The surface that this binder covers lies on the calponin-homology (CH) domain of human Smoothelin-like protein 2. It is largely helical, bringing the start of the domain together with a helix near its end and the neighboring loops, and it mixes nonpolar side chains with polar and charged ones. The binder is an antibody Fv with a heavy and a light chain, each numbered sequentially rather than by an antibody convention.

Target sequence: SSIKQILLEWCRSKTLGYQHVDLQNFSSSWSDGMAFCALVHSFFPDAFDYNSLSPTQRQKNFELAFTMAENLANCERLIEVEDMMVMGRKPDPMCVFTYVQSLYNHLR

Starting design: VH: QVQLQESGPGLVKPSQTLSLTCSFSGFSLSTPMQANGWIRQPSGKGLEWLAHIYASNFKAYNPSLKSRLTISKDTSKNQVSLKITSVTAADTAVYFCAHADFKYELKEYWGQGTLVTVSS VL: DIQMTQSTSSLSASVGDRVTITCRASQSIGFALNWYQQKPGKAVKLLIYYVDNLQSGVPSRFSGSGSGTDYTLTISSLQQEDFATYFCQQTLWFSWTFGQGTKLEIK

A model of the two together, with the target as the first chain:
């Protein structure tokens, strides 16, 4: 019933079958950028090669996901790549939630 | 019981820096899933958001005022502070602090506000 | 930036009336819309979060609806204590961008 749970389940549904994605929260589960890439790819599967991505390439993953969401779905960058890099392995869950809400609004 | 109390100077001269502090009780600024910040309301006008700071120290500022604003927090004192540089009469307003708690459902708490007048 | 517009700045009504207050976003914001009540000399109070969720302690005569860019706050049977100014707010952009407010006055 909570809006957080509804949004997280939507994300899980869209990223089913994507390697390196295990969505448990709006923080650490998003820290390597793979979940953002998977979510965007699920709506634009011809835009880039998901299987060539690596969870160790955090900066590259964020740049790809944010750029593709902006260019393909008009979802503006509400979080900069640099912000995600600075926040590290436990990014701010309200920040991530806010951006994922925007992805939901622009992708669904 | 969550409580917020604004503290400010009351009167500030033009070109000076306005400093505001919000003291919180009933929760700790160190817990995740919260954002704390400042909104102002000039007399007879609407609400204008200024800035807020997240548990992670991520900071968001109103773009039209960003160059004049600094938000910070002191977790040991359970306080959030805002500075506004180079004030003018346009900065005269009631200043509110607010706390958003997103742990379970969204809950928001606002202070009673403190009037700041910018006058020579 | 997303601008929030409340086209009606003032609205007159009588106790017992059904009242609707509208809010339009400059672009789609989905469920990222809250409603606030402000009475003179009182703290601002969150009434409804994420379009249609009543904050704890808010009377059931208050309700919200809308999607995309168009949102409404409804008071089903206006009470004396409901005369106040009502603001909508978007939460999508890491900002608390507010509408200009709609003042609800006694007719």
């Amino acid at each position: 019933s909570s809006i957080k749970q509804i949004l997280l389940e939507w994300c899980r549904s869209k990223t089913l079958g994507y390697q390196h994605v295990d969505l448990q929260n709006f923080s650490s589960s998003w820290s390597d950028g793979m979940a953002f890439c998977a979510l965007v790819h699920s709506f634009f599967p011809d835009a880039f090669d998901y299987n060539s991505l690596s969870p160790t390439q955090r900066q590259k993953n964020f740049e790809l996901a944010f750029t593709m969401a902006e260019n393909l779905a008009n979802c503006e960058r509400l979080i900069e790549v640099e912000d995600m890099m600075v926040m590290g392995r436990k990014p701010d869950p309200m920040c991530v939630f806010t951006y994922v809400q925007s992805l939901y609004n622009h992708l669904r | 019981q969550v409580q917020l109390q604004e503290s400010g100077p009351g009167l500030v001269k033009p070109s000076q820096t306005l400093s505001l502090t919000c003291s919180f009780s009933g929760f700790s600024l160190s817990t995740p899933m919260q954002a704390n910040g400042w909104i102002r309301q000039p007399s007879g006008k609407g609400l204008e958001w200024l800035a807020h700071i997240y548990a992670s120290n991520f900071k968001a500022y109103n773009p039209s005022l960003k160059s004049r604003l600094t938000i910070s927090k002191d977790t040991s004192k359970n306080q959030v502070s805002l500075k506004i540089t180079s004030v003018t009469a346009a900065d005269t307003a009631v200043y509110f602090c607010a706390h958003a708690d997103f742990k379970y459902e969204l809950k928001e708490y606002w202070g009673q506000g403190t009037l700041v007048t910018v006058s020579s | 930036d997303i601008q929030m517009t409340q086209s009606t700045s003032s609205l007159s009504a009588s106790v017992g009336d059904r009242v609707t207050i509208t809010c339009r976003a400059s672009q789609s914001i989905g469920f990222a819309l809250n409603w606030y009540q402000q009475k003179p000399g009182k703290a601002v109070k969150l009434l409804i979060y994420y379009v249609d969720n009543l904050q704890s302690g808010v009377p059931s005569r208050f309700s919200g609806s809308g999607s995309g860019t168009d949102y409404t706050l409804t008071i089903s049977s206006l009470q004396q204590e409901d005369f106040a100014t009502y603001f909508c707010q978007q939460t999508l952009w890491f900002s608390w961008t507010f509408g200009q407010g709609t003042k609800l006055e006694i007719k």

All structures and outcomes here come from computation, and none has been measured in an experiment. Each variant is built on and compared with the working design, meaning the best one so far, which is at first the starting design.

After heavy F102→Q, is the binder predicted to bind the target more or less avidly? Apparently neither; binding looks unchanged. In CDR-H3, the phenylalanine rests against target I3, K4, M94 and F97 and makes a backbone hydrogen bond to K4. Glutamine keeps all of this except the contact with I3, which suggests that its methylene groups can do much of the ring's work. The working design keeps F102.

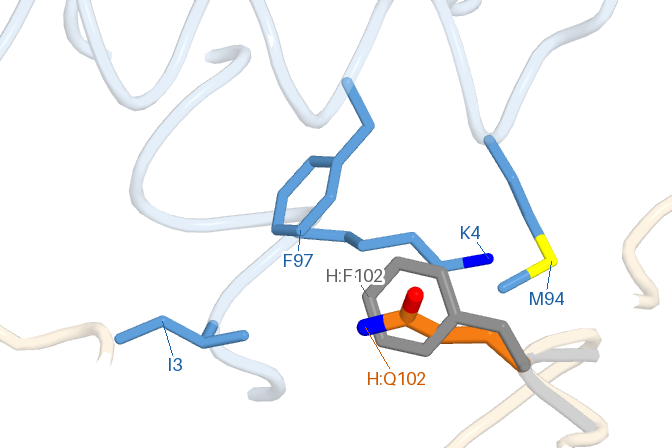
Heavy F102→Q is shown with the old side chain in gray, the new one in orange, and target I3, K4, M94 and F97 in blue. Here and below, any dashes link polar atoms that lie close in one sampled model; a bond that most other predictions lack is treated as absent in the text.

Is the binder expected to bind the target better with light F31→W? No, far worse. This CDR-L1 phenylalanine lies against target I3, Q101 and Y104, spanning the two ends of the domain. With tryptophan, the binder can no longer be placed reliably on the target. The larger ring may not fit between these helical residues, though there is no dependable structure to confirm it. Light F31 stays.

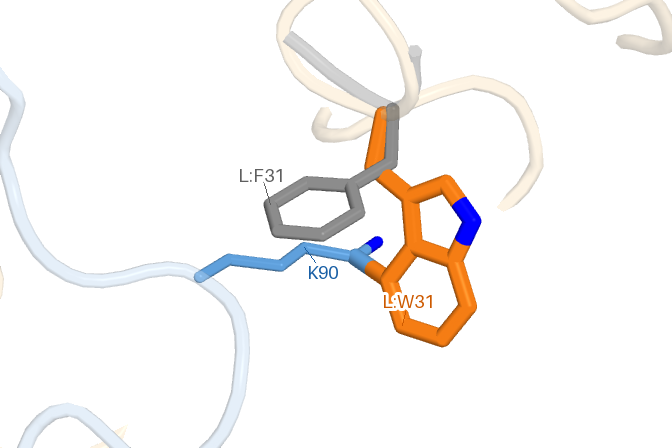
Light F31→W is shown with target K90, the earlier binder overlaid on the variant's pose.

Is the variant with heavy Y54→R and heavy F102→I a gain, a loss, or neutral for predicted binding? A large loss. Beforehand, Y54 in CDR-H2 covers target D92, M94 and C95, and F102 also meets M94. Afterward, the modelled complex is too uncertain to read. A charge beside nonpolar M94 could be costly, as could a β-branched side chain in CDR-H3, but the paired mutations cannot be judged separately. Neither is kept.

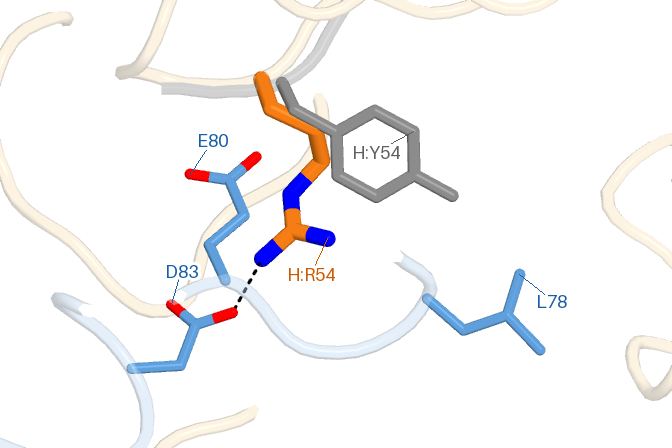
Heavy Y54→R appears with target L78, E80 and D83, the earlier binder overlaid on the variant's pose.

After light W93→G, does the modelled binder hold the target more or less avidly? Far more avidly, it seems. The tryptophan in CDR-L3 leans on target E76 and L78, whereas glycine only grazes L78 and T98. Since direct contact shrinks, the contacts alone do not explain the improvement. Perhaps the bulky ring hinders the seating of the loop, or glycine allows a backbone shape that suits its neighbors. Light G93 enters the working design.

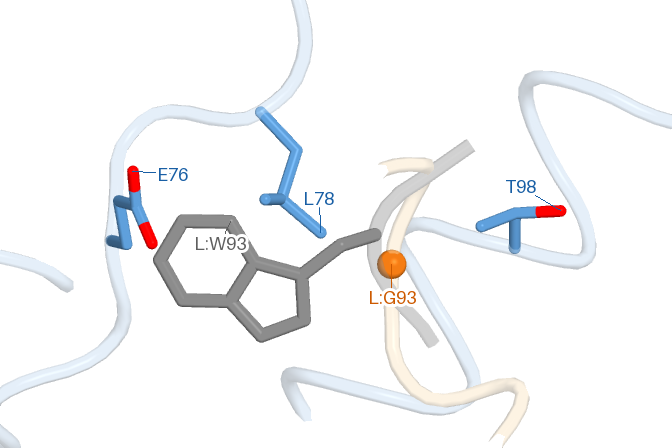
Light W93→G is shown beside target E76, L78 and T98.

Is binding predicted to be better with heavy Y54→M? No, about the same. In the working design the tyrosine touches target M94 and C95, and methionine reaches both, although heavy A35 loses its contact with M94. A flexible nonpolar chain appears to suit these sulfur-containing residues about as well as an aromatic ring does. Heavy Y54 remains.

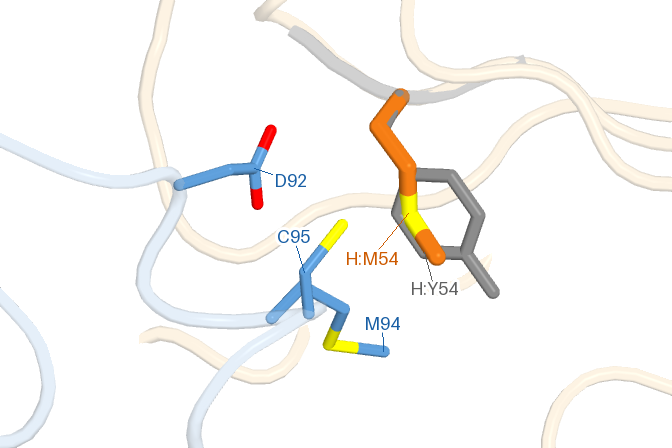
Heavy Y54→M is shown near target D92, M94 and C95.

Does heavy A55→W count as a gain, a loss, or neutral for computed binding? A slight gain. The CDR-H2 alanine scarcely reaches target D92, while tryptophan lies against both D92 and P93, where a loop runs into a helix. Aromatic rings often sit well against proline, and the added coverage plausibly accounts for the small benefit. Heavy W55 is carried forward.

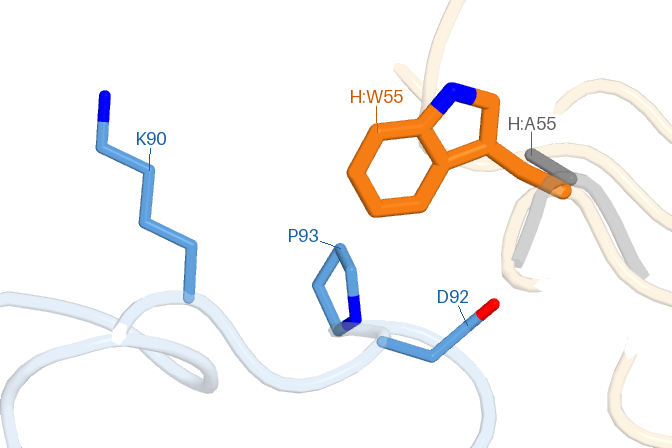
Heavy A55→W appears alongside target K90, D92 and P93.

After heavy A35→S, should we expect more or less avid binding? Apparently neither; the prediction hardly moves. This CDR-H1 position touches target M94 as either alanine or serine, so the extra hydroxyl seems to be accommodated. Elsewhere, light F31 picks up a contact with target L7, without evident benefit. The working design retains alanine.

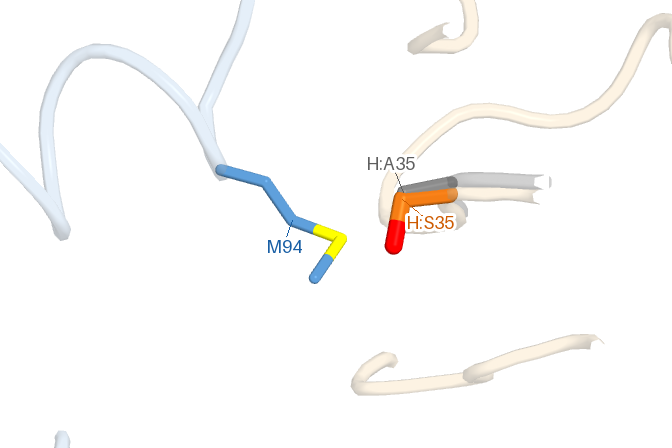
Heavy A35→S is shown next to target M94.

Does the binder bind better in the prediction with heavy M33→Y and light F31→N? No, far worse. Heavy M33 in CDR-H1 lies across target K4, P93 and M94, and light F31 meets target I3, Q101 and Y104. With both replaced, no trustworthy binding arrangement emerges. Tyrosine may crowd the first site, or the small polar asparagine may leave the second poorly covered, but this variant cannot tell us which. Both mutations are dropped.

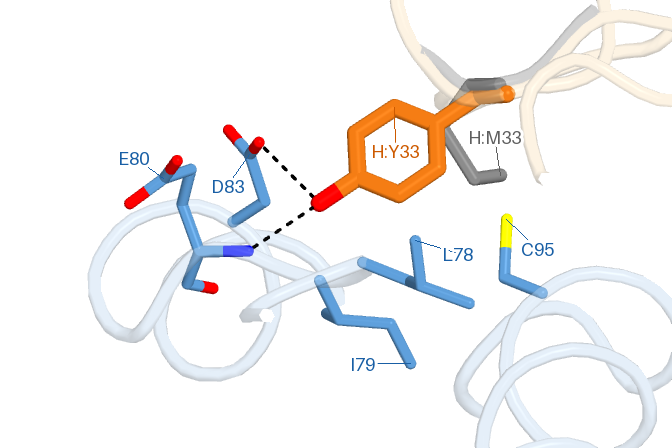
Heavy M33→Y is shown with target L78, I79, E80, D83 and C95, the earlier binder superimposed on the variant's pose.

Would you label heavy Q34→T a gain, a loss, or neutral for predicted binding? Neutral. The CDR-H1 glutamine makes only glancing contact with target M94, and the same is true of threonine. Shortening a side chain that contributes so little probably leaves the interface much as it is. Heavy Q34 stays.

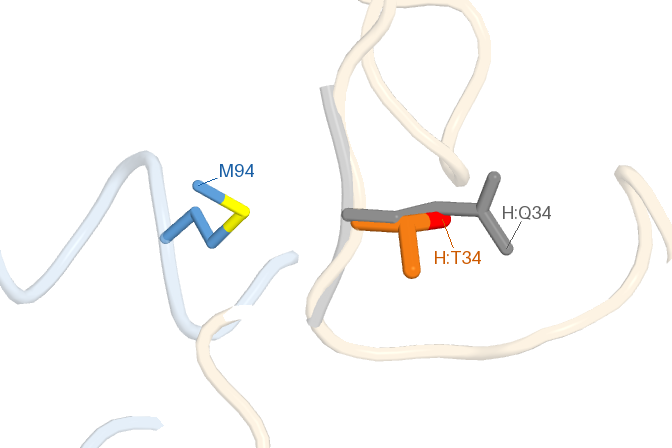
Heavy Q34→T appears with target M94.

After heavy Q34→V, is modelled binding more or less avid? Neither, it seems. Valine, like glutamine and threonine, only brushes target M94, so polarity appears to matter little here. Heavy Y54 gains a contact with target D92 and light L92 with target Q101, but these bring no clear advantage. The working design is unchanged.

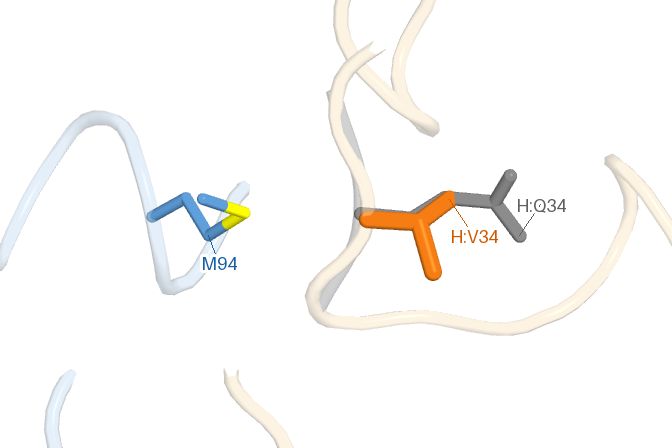
Heavy Q34→V is shown near target M94.

Is the binder predicted to bind better with heavy S56→R? No, far worse. This CDR-H2 serine sits against target D92 and hydrogen-bonds to it through both backbone and side chain. Arginine might look like a natural partner for aspartate, yet the variant has no well-defined position on the target. A likely reading is that the close hydrogen bonding needs a short side chain, and an opposite charge cannot make up for a poor fit. Heavy S56 is retained.

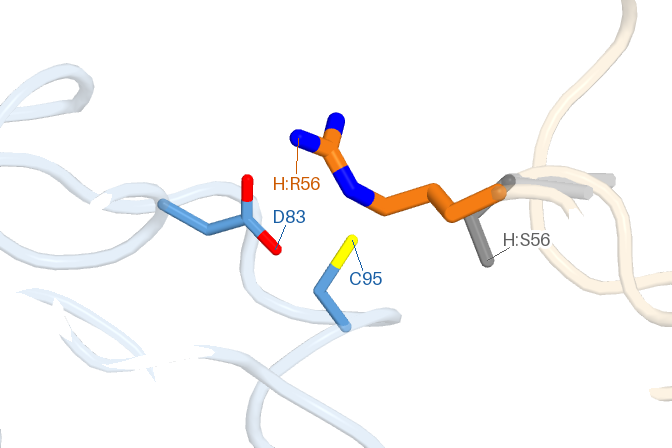
Heavy S56→R appears with target D83 and C95, the earlier binder overlaid on the variant's pose.

Is heavy A35→Y a gain, a loss, or neutral for expected binding? Neutral. Tyrosine touches target M94 as alanine does, and heavy Y54 gains a contact with target D92. Across the interface, however, light S28 and G30 lose their backbone hydrogen bonds to target N105, and light L92 parts from that residue too. The larger side chain may shift the binder, trading contact in one region for contact in another. Alanine stays.

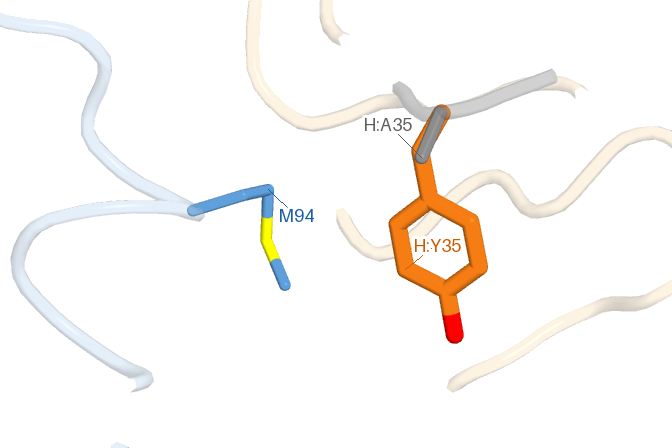
Heavy A35→Y is shown beside target M94.

After heavy Y104→D, is the binder computed to bind more or less avidly? Apparently neither; binding looks unchanged. The CDR-H3 tyrosine hardly meets target K4, whereas the aspartate residue makes a backbone hydrogen bond to it, and light L92 gains a contact with target Q101. No salt bridge appears, which may be why a negative charge near the lysine brings so little. The mutation is not adopted.

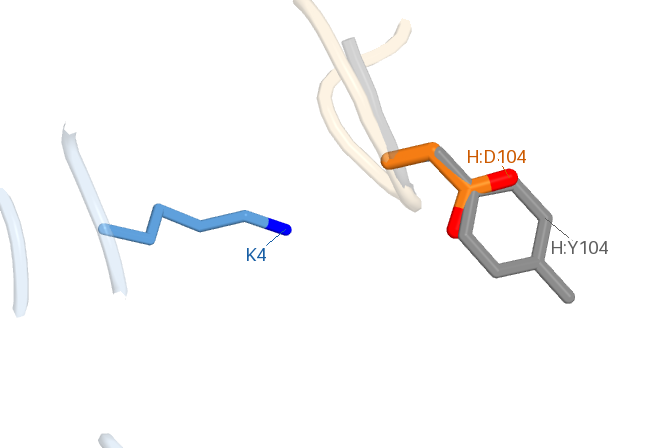
Heavy Y104→D appears next to target K4.

Should the binder be expected to bind better with light F94→D? No, far worse. The CDR-L3 phenylalanine nestles among target L78, I79, C95 and T98, a mostly nonpolar patch. With aspartate, the prediction fails to settle on a credible complex. The mutation probably both removes hydrophobic contact and puts a charge where shedding water is costly. Light F94 remains in the working design.

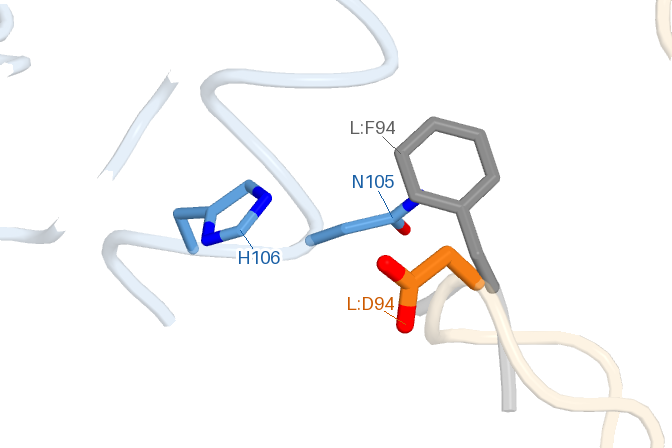
Light F94→D is shown with target N105 and H106, the earlier binder superimposed on the variant's pose.

Taken together, are heavy Q34→T and heavy A100→L a gain, a loss, or neutral for predicted binding? Neutral. Position 34 still only skims target M94, while leucine at position 100 in CDR-H3 makes fuller contact with M94 than alanine does. Light L92 also reaches target Q101, but heavy M33 loses touch with target K4 and heavy W55 with target P93. These changes may simply cancel. Neither mutation goes forward.

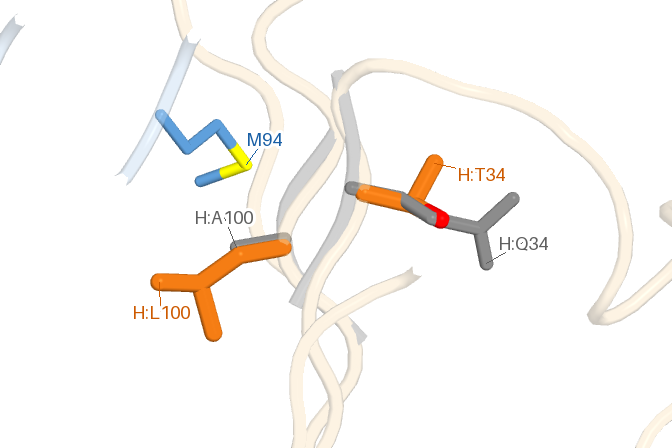
Heavy A100→L and heavy Q34→T are shown with target M94.

After heavy M33→D and heavy K103→A, is predicted binding more or less avid? Slightly more avid, it seems. Methionine lies against target K4, P93 and M94; aspartate gives up M94, keeps P93 and forms a salt bridge with K4. In CDR-H3, position 103 keeps its backbone hydrogen bond to K4, which needs no lysine side chain. Adding a negative charge and removing a positive one could each make the binder more welcoming to K4, so neither can take the credit alone. Both join the working design.

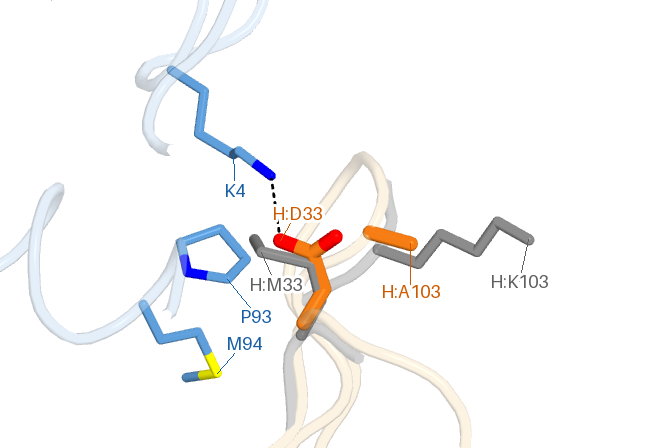
Heavy M33→D and heavy K103→A appear with target K4, P93 and M94.

Does the modelled binder bind better with heavy F102→L? No, about the same. Leucine preserves the backbone hydrogen bond to target K4 and the contacts with K4, M94 and F97, but does not reach I3. Light L92 also loses its contact with target S102. As with glutamine earlier, the result suggests that this position can manage without an aromatic ring. Phenylalanine is kept.

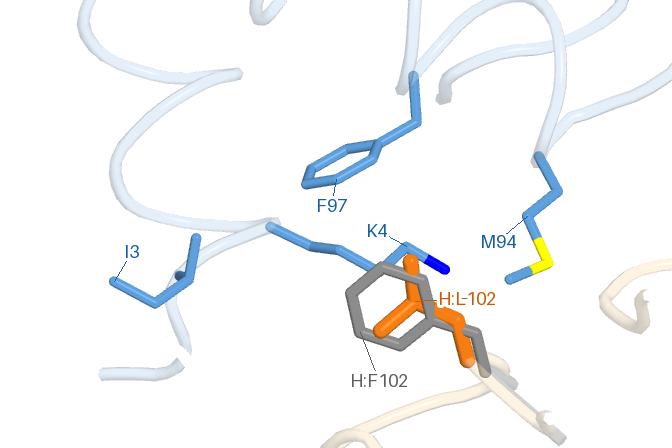
Heavy F102→L is shown among target I3, K4, M94 and F97.

Is the variant with heavy Y54→V and light G30→S a gain, a loss, or neutral for computed binding? A slight loss. Valine touches target D92 in place of M94 and C95. In CDR-L1, serine keeps glycine's backbone hydrogen bond to target N105, adds a side-chain bond to it, and rests against target Y104 and N105. Light T91 and L92 gain backbone hydrogen bonds to target Q101, while light L92 loses target S102 and light F94 loses target I79. The lost nonpolar contact may outweigh the new hydrogen bonds, though neither mutation is tested alone. Both are set aside.

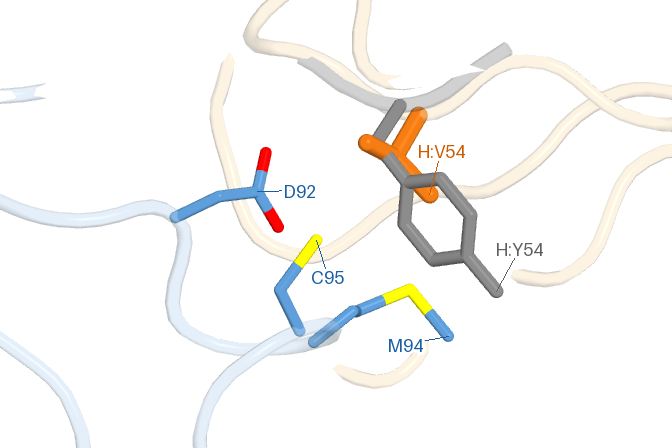
Heavy Y54→V appears near target D92, M94 and C95.

After light G30→K, is the binder expected to bind more or less avidly? Apparently neither. In place of glycine's backbone hydrogen bond to target N105, lysine bonds to the backbone of target Y104 and lies along Y104 and N105. It also brings its positive charge close to target R108, and that repulsion may offset the added contact. Light G30 stays.

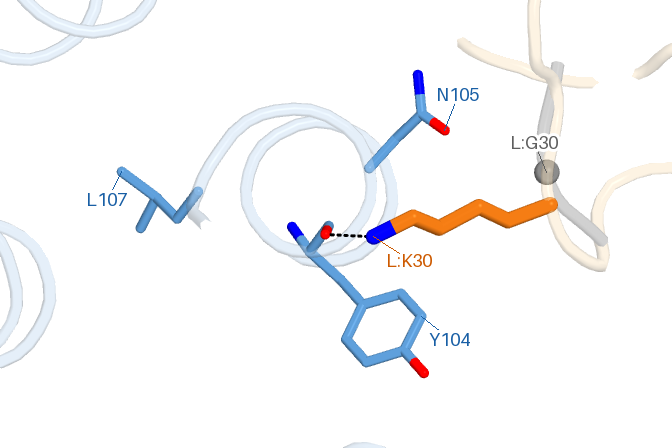
Light G30→K is shown beside target Y104, N105 and L107.

The best design of the series carries light W93→G together with heavy A55→W, M33→D and K103→A. It is predicted to bind far better than the starting design, and its interface is modelled with confidence.

Final design: VH: QVQLQESGPGLVKPSQTLSLTCSFSGFSLSTPDQANGWIRQPSGKGLEWLAHIYWSNFKAYNPSLKSRLTISKDTSKNQVSLKITSVTAADTAVYFCAHADFAYELKEYWGQGTLVTVSS VL: DIQMTQSTSSLSASVGDRVTITCRASQSIGFALNWYQQKPGKAVKLLIYYVDNLQSGVPSRFSGSGSGTDYTLTISSLQQEDFATYFCQQTLGFSWTFGQGTKLEIK

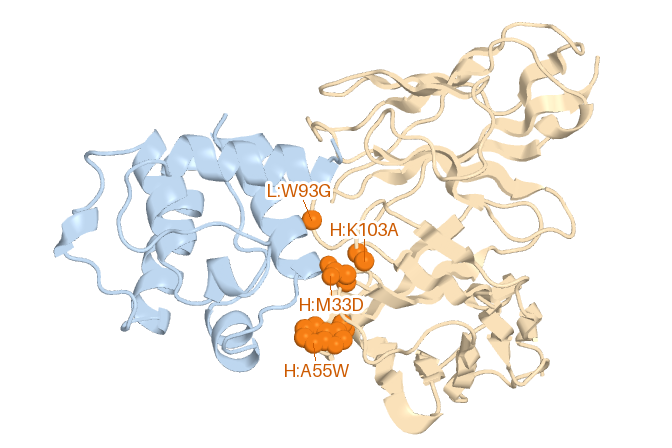
The whole final complex is shown with the target in pale blue, the binder in pale orange, and the side chains that differ from the start as orange spheres.

Against this target, the predictions favor a binder that covers the nonpolar surface with well-fitted hydrophobic side chains. Light F94 serves target L78, I79, C95 and T98, and light F31 serves target I3, Q101 and Y104. Heavy Y54 and F102 gather around target M94, with methionine an acceptable substitute at 54 and leucine or glutamine at 102. Heavy F58 and light Y50 add aromatic contacts, though no variant tests them.

Around that surface, the predictions favor a small hydrogen-bonding residue at heavy 56 for target D92 and, modestly, a broad ring at heavy 55 over target D92 and P93. Near target K4, they lean toward aspartate at heavy 33 combined with alanine at heavy 103. The largest predicted improvement comes from glycine in place of tryptophan at light 93. Heavy 34, 35 and 104 and light 30 accept the single mutations tried without benefit.

The predictions argue against tryptophan at light 31 or 93, aspartate at light 94 and arginine at heavy 56. They also strongly disfavor heavy R54 paired with heavy I102, and heavy Y33 paired with light N31, and mildly disfavor heavy V54 paired with light S30. Extra bulk, charge or hydrogen bonding seems worth adding only where it fits without unseating the rest of the interface.